Interviewer: The target is a YcnI-like domain-containing protein from Acidobacteriota, with this sequence: MKSAVFGVALTLLSAQLAFAHIRIVPAESSPGAREKYTMRVPNEKQVATIRIEGEIPGGVNVYDFEFKPGWKLDFKKDDKGRIVGAVWTGRIVPYEFVEFGMLGLNDKDSTSLVWKFIQYYEDGTKEEFTGPAGSRLPSPVTALTPAKK

The starting minibinder is: LNELIRKLEENLQALQADDQYDQQVTQRKARELAEDEAAEKKKGTKKNKKDVAITRNQLTLVAAQWPMTQQDIAQLQAFLAQLYALRAAMEAMQ

A model of the two together, with the target as the first chain:
């Protein structure tokens, strides 16, 4: 009885560790606006997160990244100096989260931003937040609505 | 076990705040769509029709977040219920 109860609980823990998602806040901004975007990365697994890879959408120029002690940041620029990809390497312990700030200038002609992230864990598993709206692991999105005066 | 439960209860509170934020974002965008639709009905210009199409697409994108947050809450609540049952079972074995 005791061993069976403990064994069932461990199995359930392993099966149930996908109930939090990478988010980008705010979910709304305006074309042409300067915006601080926050990527929140939760760890709901009993193994640490060790890396996040991000694809920066073409509708925003992310020109600066928050300094985060204990984290290494690598990124790619295109031919015009626009950042198109970023990799955060560090550690998020189980059941904690980390936020990463990004300073962006939204393009004047875009109506939405679709962000893509991959979260890597120290056991070699990963979760890809790259799917369409309504999927299990969707890309975070930001609506860009003209500001009214 | 108690410490794990405590941390997950804190995460649940954070998800419940996300639920309220997602609801507010969804409702605001729905109001914006209704406003654009009213303007289209009144004037029917090409710009009015374009505004409706853009705002409808934006609502589709942002509104999808709210049900996902609700699913995350439900999954975490179910997981916590299993952990509460485990804790009670361990206490009963004393």
């Amino acid at each position: 009885m005791k061993s069976a109860v403990f064994g069932v609980a461990l199995t359930l823990l392993s099966a149930q560790l996908a109930f939090a998602h990478i988010r980008i806040v705010p979910a709304e901004s305006s074309p042409g606006a300067r915006e601080k975007y926050t990527m929140r990365v939760p760890n709901e697994k009993q193994v640490a997160t060790i890396r996040i890879e991000g694809e920066i959408p073409g509708g925003v120029n992310v020109y600066d990244f928050e300094f985060k002690p204990g984290w290494k940041l690598d990124f790619k620029k295109d031919d015009k100096g626009r950042i198109v990809g970023a990799v955060w390497t560090g550690r998020i312990v189980p059941y904690e989260f980390v936020e990463f700030g990004m300073l962006g200038l939204n393009d004047k002609d875009s109506t939405s931003l679709v962000w893509k992230f991959i979260q890597y864990y120290e056991d070699g598993t990963k979760e890809e937040f790259t799917g369409p709206a309504g999927s299990r692991l969707p890309s975070p999105v930001t609506a860009l609505t003209p500001a009214k005066k | 076990l108690n410490e794990l439960i405590r941390k997950l209860e804190e995460n649940l509170q954070a998800l419940q705040a996300d639920d309220q934020y997602d609801q507010q974002v969804t409702q605001r965008k729905a109001r914006e769509l209704a406003e654009d639709e009213a303007a289209e009905k009144k004037k029917g210009t090409k710009k009015n029709k374009k505004d409706v199409a853009i705002t409808r697409n934006q609502l589709t994108l942002v509104a999808a977040q709210w049900p996902m947050t609700q699913q995350d809450i439900a999954q975490l609540q179910a997981f916590l219920a299993q952990l509460y049952a485990l804790r009670a079972a361990m206490e009963a074995m004393q």

Designer: Every structure and effect discussed here comes from a computational prediction, not a measurement.

Interviewer: Can you help me understand how Q82D affects the binder's recognition of the target?

Designer: Predicted recognition is essentially the same. Binder Gln82, in helix 2, rests against target Leu12, which the shorter aspartate only grazes. That contact seems to matter little, and the starting design stays.

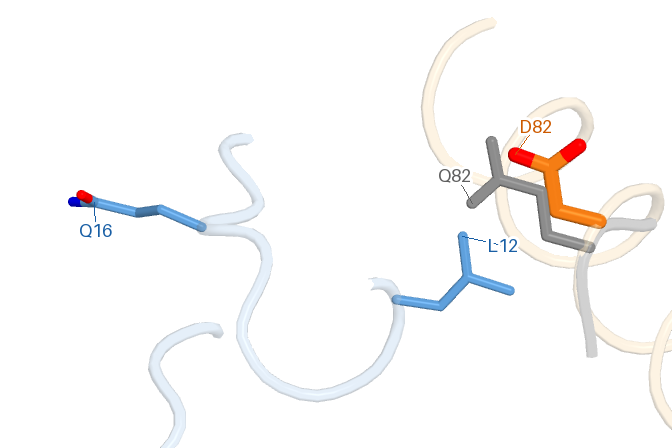
Q82D beside target Leu12 and Gln16, with the old side chain gray, the new one orange and target residues blue. The close-ups each come from a single predicted structure, whose polar contacts are dashed; a bond that most other predictions lack is treated as absent in the text.

Interviewer: True or false: L15F/D18E/E35K would cost some binding.

Designer: True, the predicted loss is large, so we drop them. In binder helix 1, Glu18 keeps the salt bridges to target Arg23 and Arg40 but loses aspartate's packing against Arg23. Binder Lys35 gives up a bridge to target Lys148, and Phe15 makes little contact. Binder Leu8 also loses its packing against target Phe19. No single substitution can be blamed.

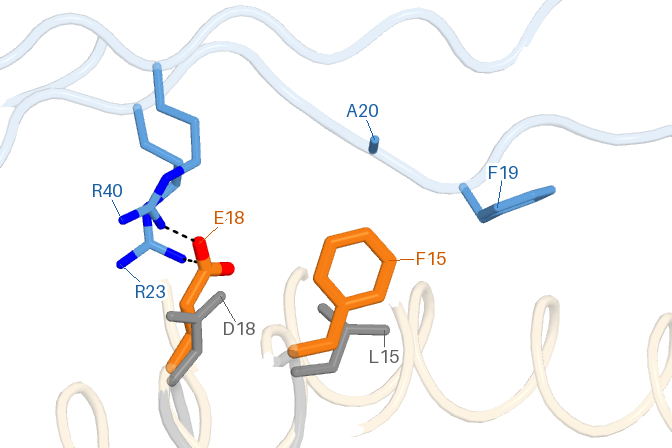
D18E and L15F with target Phe19, Ala20, Arg23 and Arg40.

Interviewer: Frankly, is M93F bad news for binding?

Designer: No, the prediction is neutral. Binder Met93, at the end of helix 2, has no stable contact here, and phenylalanine merely brushes target Met1. We keep methionine.

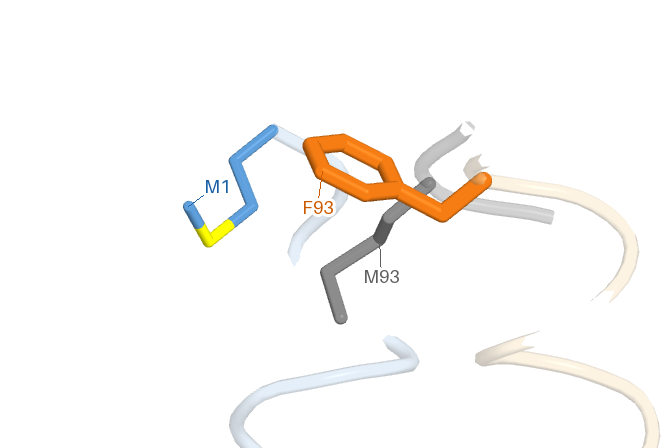
M93F near target Met1, with the old binder laid onto the new pose.

Interviewer: If D18Q/L61I/M68L were the only difference from the best design so far, would binding remain the same?

Designer: No, it is predicted to fall sharply. Binder Gln18 has a hydrogen bond to target Arg40 in place of aspartate's salt bridges, and binder Asp22 and Val25 lose contacts too. New contacts, including binder Ile61 against target Val141 and Ala143, don't compensate, while binder Leu68 packs much as methionine does. Removing a negative charge beside the arginines is a plausible cause, though not isolated. We keep none of these.

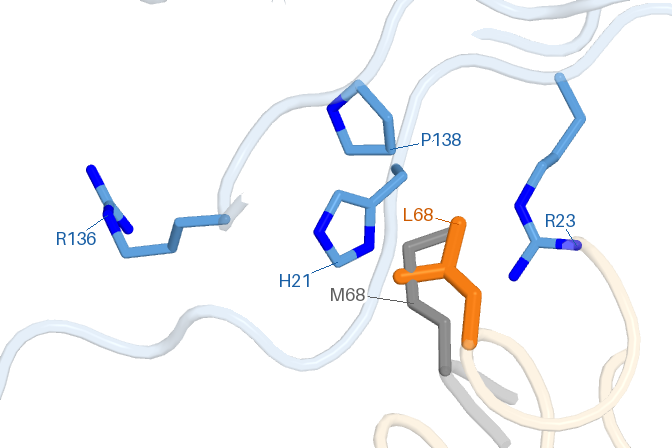
M68L with target His21, Arg23, Arg136 and Pro138.

Interviewer: Tell me whether V25E affects binding.

Designer: It seems to: predicted binding weakens greatly, so valine stays. Binder Val25, in helix 1, lies against target Ala27 and Glu28. A glutamate there might be repelled by Glu28, but the variant can't be placed reliably on the target, so that is an inference.

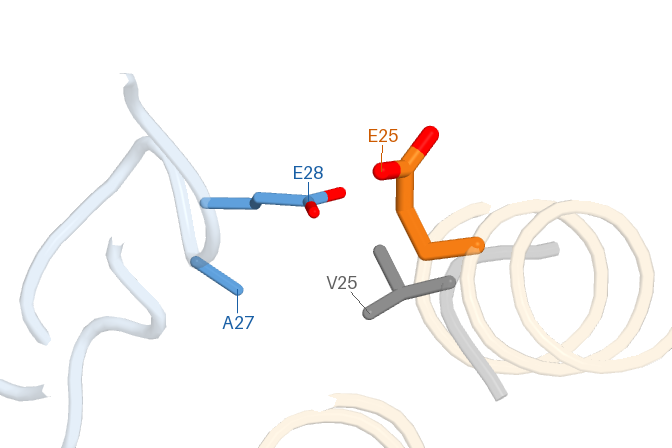
V25E with target Ala27 and Glu28.

Interviewer: What does L8Q/Q65R/D72N do to recognition?

Designer: Predicted recognition suffers badly, and we discard the variant. Originally, binder Leu8 contacts target Phe19 and Tyr95, binder Gln65 lies against target Arg23, and binder Asp72 hydrogen-bonds to target His21. Losing hydrophobic contact or bringing two arginines together could hurt, but without a dependable arrangement of the complex, the cause remains open.

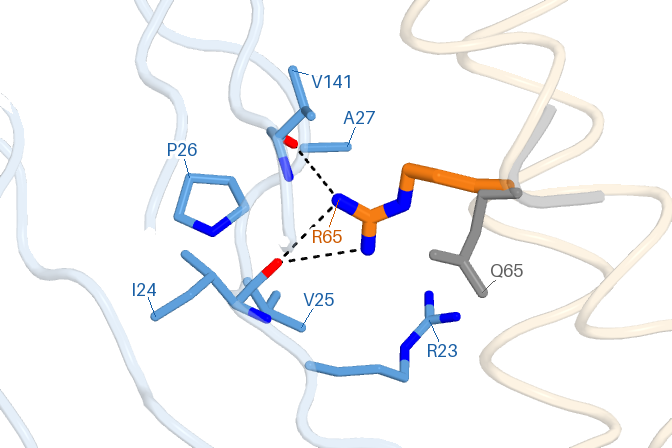
Q65R with target Arg23 through Ala27 and Val141.

Interviewer: True or false: Y21E would cost some binding.

Designer: False, it gains predicted binding and becomes the best design so far. Binder Tyr21, in helix 1, touches target Ala27 and hydrogen-bonds to its backbone. Glutamate preserves both interactions, adds packing against target Pro26 and forms a salt bridge with target Arg23. Several contacts shift elsewhere, but the likely benefit is another carboxylate joining binder Asp18 and Asp22 around that positive side chain.

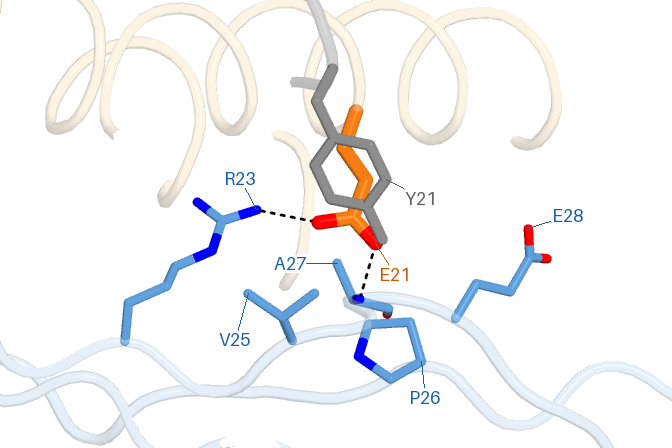
Y21E with target Arg23 and Val25 through Glu28.

Interviewer: Is L4V/E21Q/K29E bad news for binding?

Designer: Yes, predicted binding suffers, so we pass it over. Binder Val4 still meets target Tyr95, but neutral Gln21 loses the bridge to target Arg23 and the backbone hydrogen bond. Binder Lys29, which now pairs with target Glu28, becomes a like charge beside it. Either charge change could contribute.

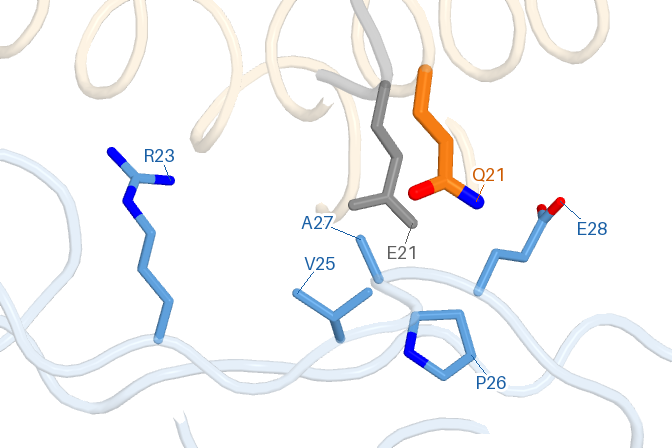
E21Q with target Arg23 and Val25 through Glu28.

Interviewer: With E32I as the only difference, would binding remain the same?

Designer: Yes, it is expected to stay about level. Isoleucine removes a helix 1 negative charge near target Glu28, but hardly reaches target Thr145, and binder Lys29 loses its bridge to Glu28. Those effects may cancel. The substitution isn't carried forward.

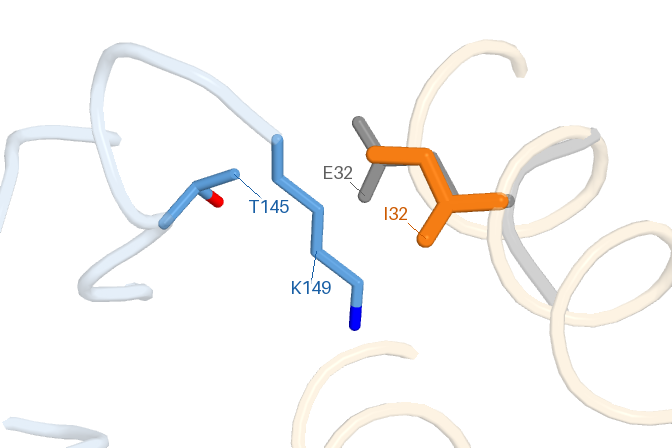
E32I with target Thr145 and Lys149.

Interviewer: Tell me whether K29I/E32M/P67A affects binding.

Designer: It seems to: predicted binding improves, making this the best design so far. Binder Ile29 and Met32 both settle against target Thr145. Lysine's salt bridge and hydrogen bond go, but so does the like charge near target Glu28. Threonine has a methyl group, so nonpolar neighbours may suit it. Binder position 67 has no lasting contact before or after, though replacing proline could steady helix 2. The credit belongs to the set.

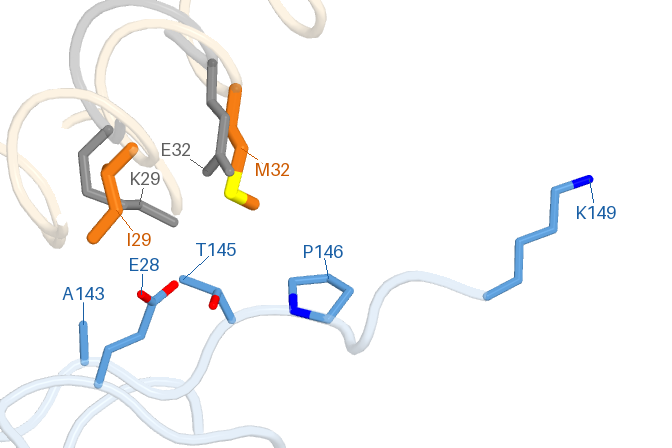
K29I and E32M with target Glu28, Ala143, Thr145, Pro146 and Lys149.

Interviewer: How does A14W/E21V/I29L affect recognition?

Designer: Predicted recognition suffers, and we keep none of them. Binder Val21 can form neither glutamate's bridge to target Arg23 nor its side-chain hydrogen bonds. Binder Trp14 retains alanine's contact with target Phe97 but not Arg40, and binder Leu29 only skims target Thr145. I suspect position 21, but all three lose something.

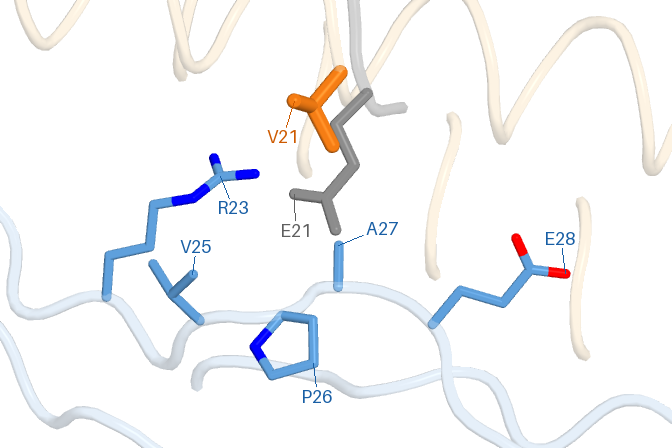
E21V with target Arg23 and Val25 through Glu28.

Interviewer: True or false: L8S would cost some binding.

Designer: False, predicted binding is retained. The small, polar serine gives up leucine's contacts with target Phe19 and Tyr95, while binder Phe79 picks up Tyr95, perhaps compensating. With no clear gain, leucine stays.

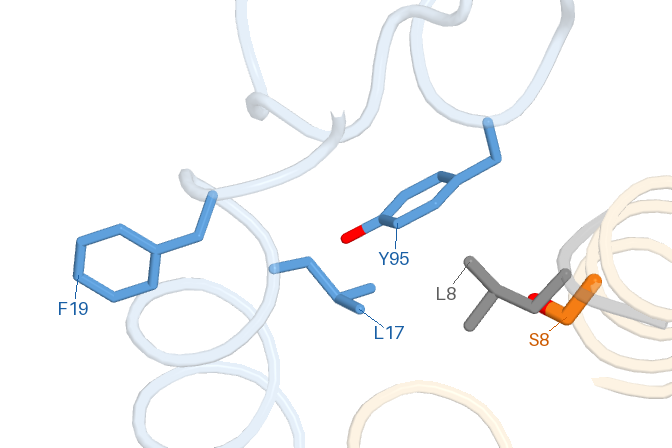
L8S with target Leu17, Phe19 and Tyr95.

Interviewer: Plainly, is E10V bad news?

Designer: No, it's neutral for predicted binding. Binder Glu10, in helix 1, scarcely reaches target Phe97, whereas valine sits against the ring. The added hydrophobic contact brings no evident benefit, so we keep glutamate.

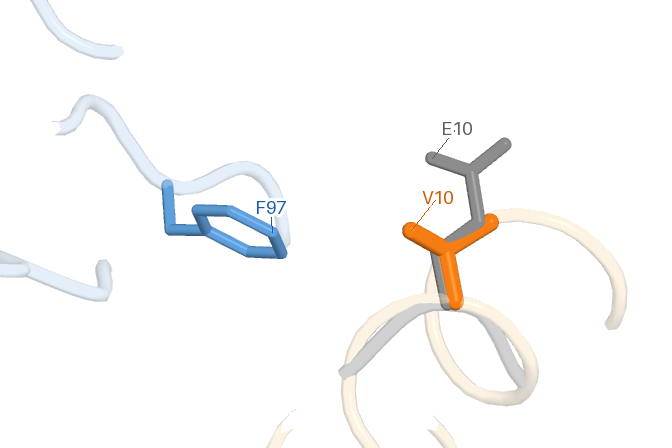
E10V with target Phe97.

Interviewer: If only L15I differed, would binding remain the same?

Designer: Yes, roughly, according to the prediction. Both side chains make only glancing contact from helix 1 with target Phe19, so moving the branch probably changes little. Leucine stays.

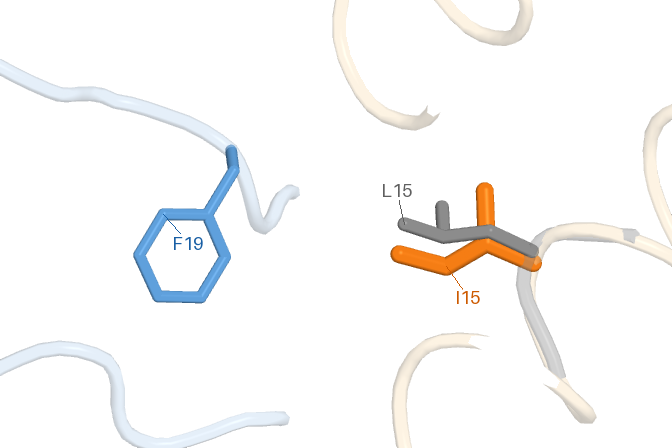
L15I with target Phe19.

Interviewer: Does L8F/M68L/M93R affect binding?

Designer: It doesn't appear to in the prediction. Binder Phe8 adds target Leu17 to leucine's partners, and binder Leu68 keeps target His21 and Pro138. Binder Met93 now lies against target Met1, Lys2 and Val5, and arginine abandons those contacts. Gains and losses may balance, and the best design so far is unchanged.

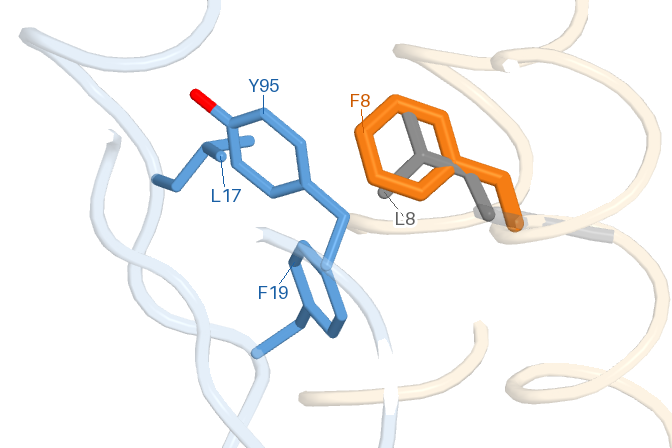
L8F with target Leu17, Phe19 and Tyr95.

Interviewer: Help me understand the effect of K7M/E21Y/Q82M on recognition.

Designer: Predicted recognition suffers, so we leave these out. Binder Met7 keeps target Tyr95 but loses lysine's salt bridge to target Glu96. Binder Tyr21 keeps the bond to target Ala27 but loses the Arg23 bridge, and binder Met82 leaves target Leu12. The decline fits the earlier advantage of glutamate over tyrosine, though the other substitutions may contribute.

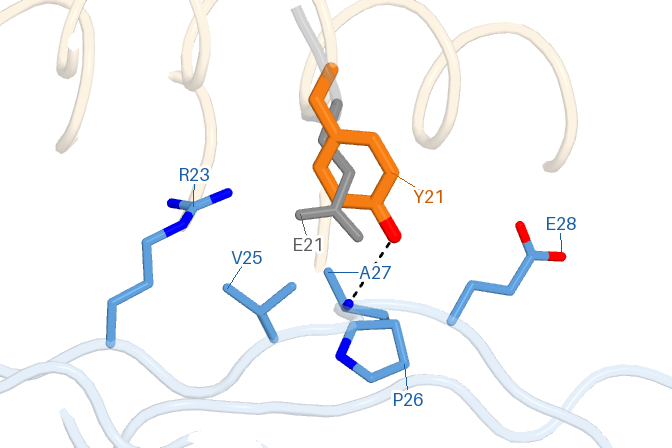
E21Y with target Arg23 and Val25 through Glu28.

Interviewer: Which design comes out best overall?

Designer: The one carrying Y21E/K29I/E32M/P67A. It is predicted to bind far better than the start, with a confidently modelled interface. Its sequence is: LNELIRKLEENLQALQADDQEDQQVTQRIARMLAEDEAAEKKKGTKKNKKDVAITRNQLTLVAAQWAMTQQDIAQLQAFLAQLYALRAAMEAMQ

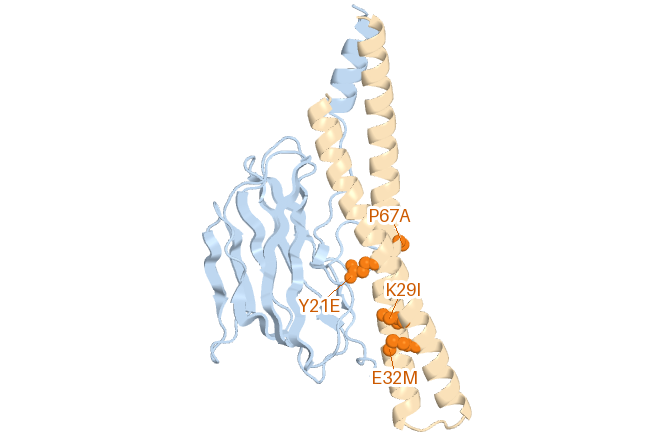
The whole final complex, with the target pale blue, the binder pale orange and side chains that differ from the start as orange spheres.

Interviewer: What does this target want from a binder?

Designer: The predictions favor acidic side chains at binder positions 18, 21 and 22 around target Arg23, with Asp18 also reaching target Arg40. Glutamate at 21 has the clearest support, because it helps on its own. They also favor valine over glutamate at binder position 25, and nonpolar Ile29 and Met32 against target Thr145, in combination with binder Ala67.

In binder helix 2, Gln58 and Gln65 hydrogen-bond to the target's backbone, Thr69 to target Arg23, and Asp72 to target His21. Binder Leu76, Phe79, Leu83 and Leu86 cover the hydrophobic patch around target Leu12, Leu17 and Phe19. These roles are inferred from the modelled contacts, since no variant isolates them. Binder positions 8, 10, 15, 82 and 93 tolerate the single substitutions tried.

The predictions argue against placing negative charge beside target Glu28 and, on evidence from combined substitutions, against removing it near target Arg23.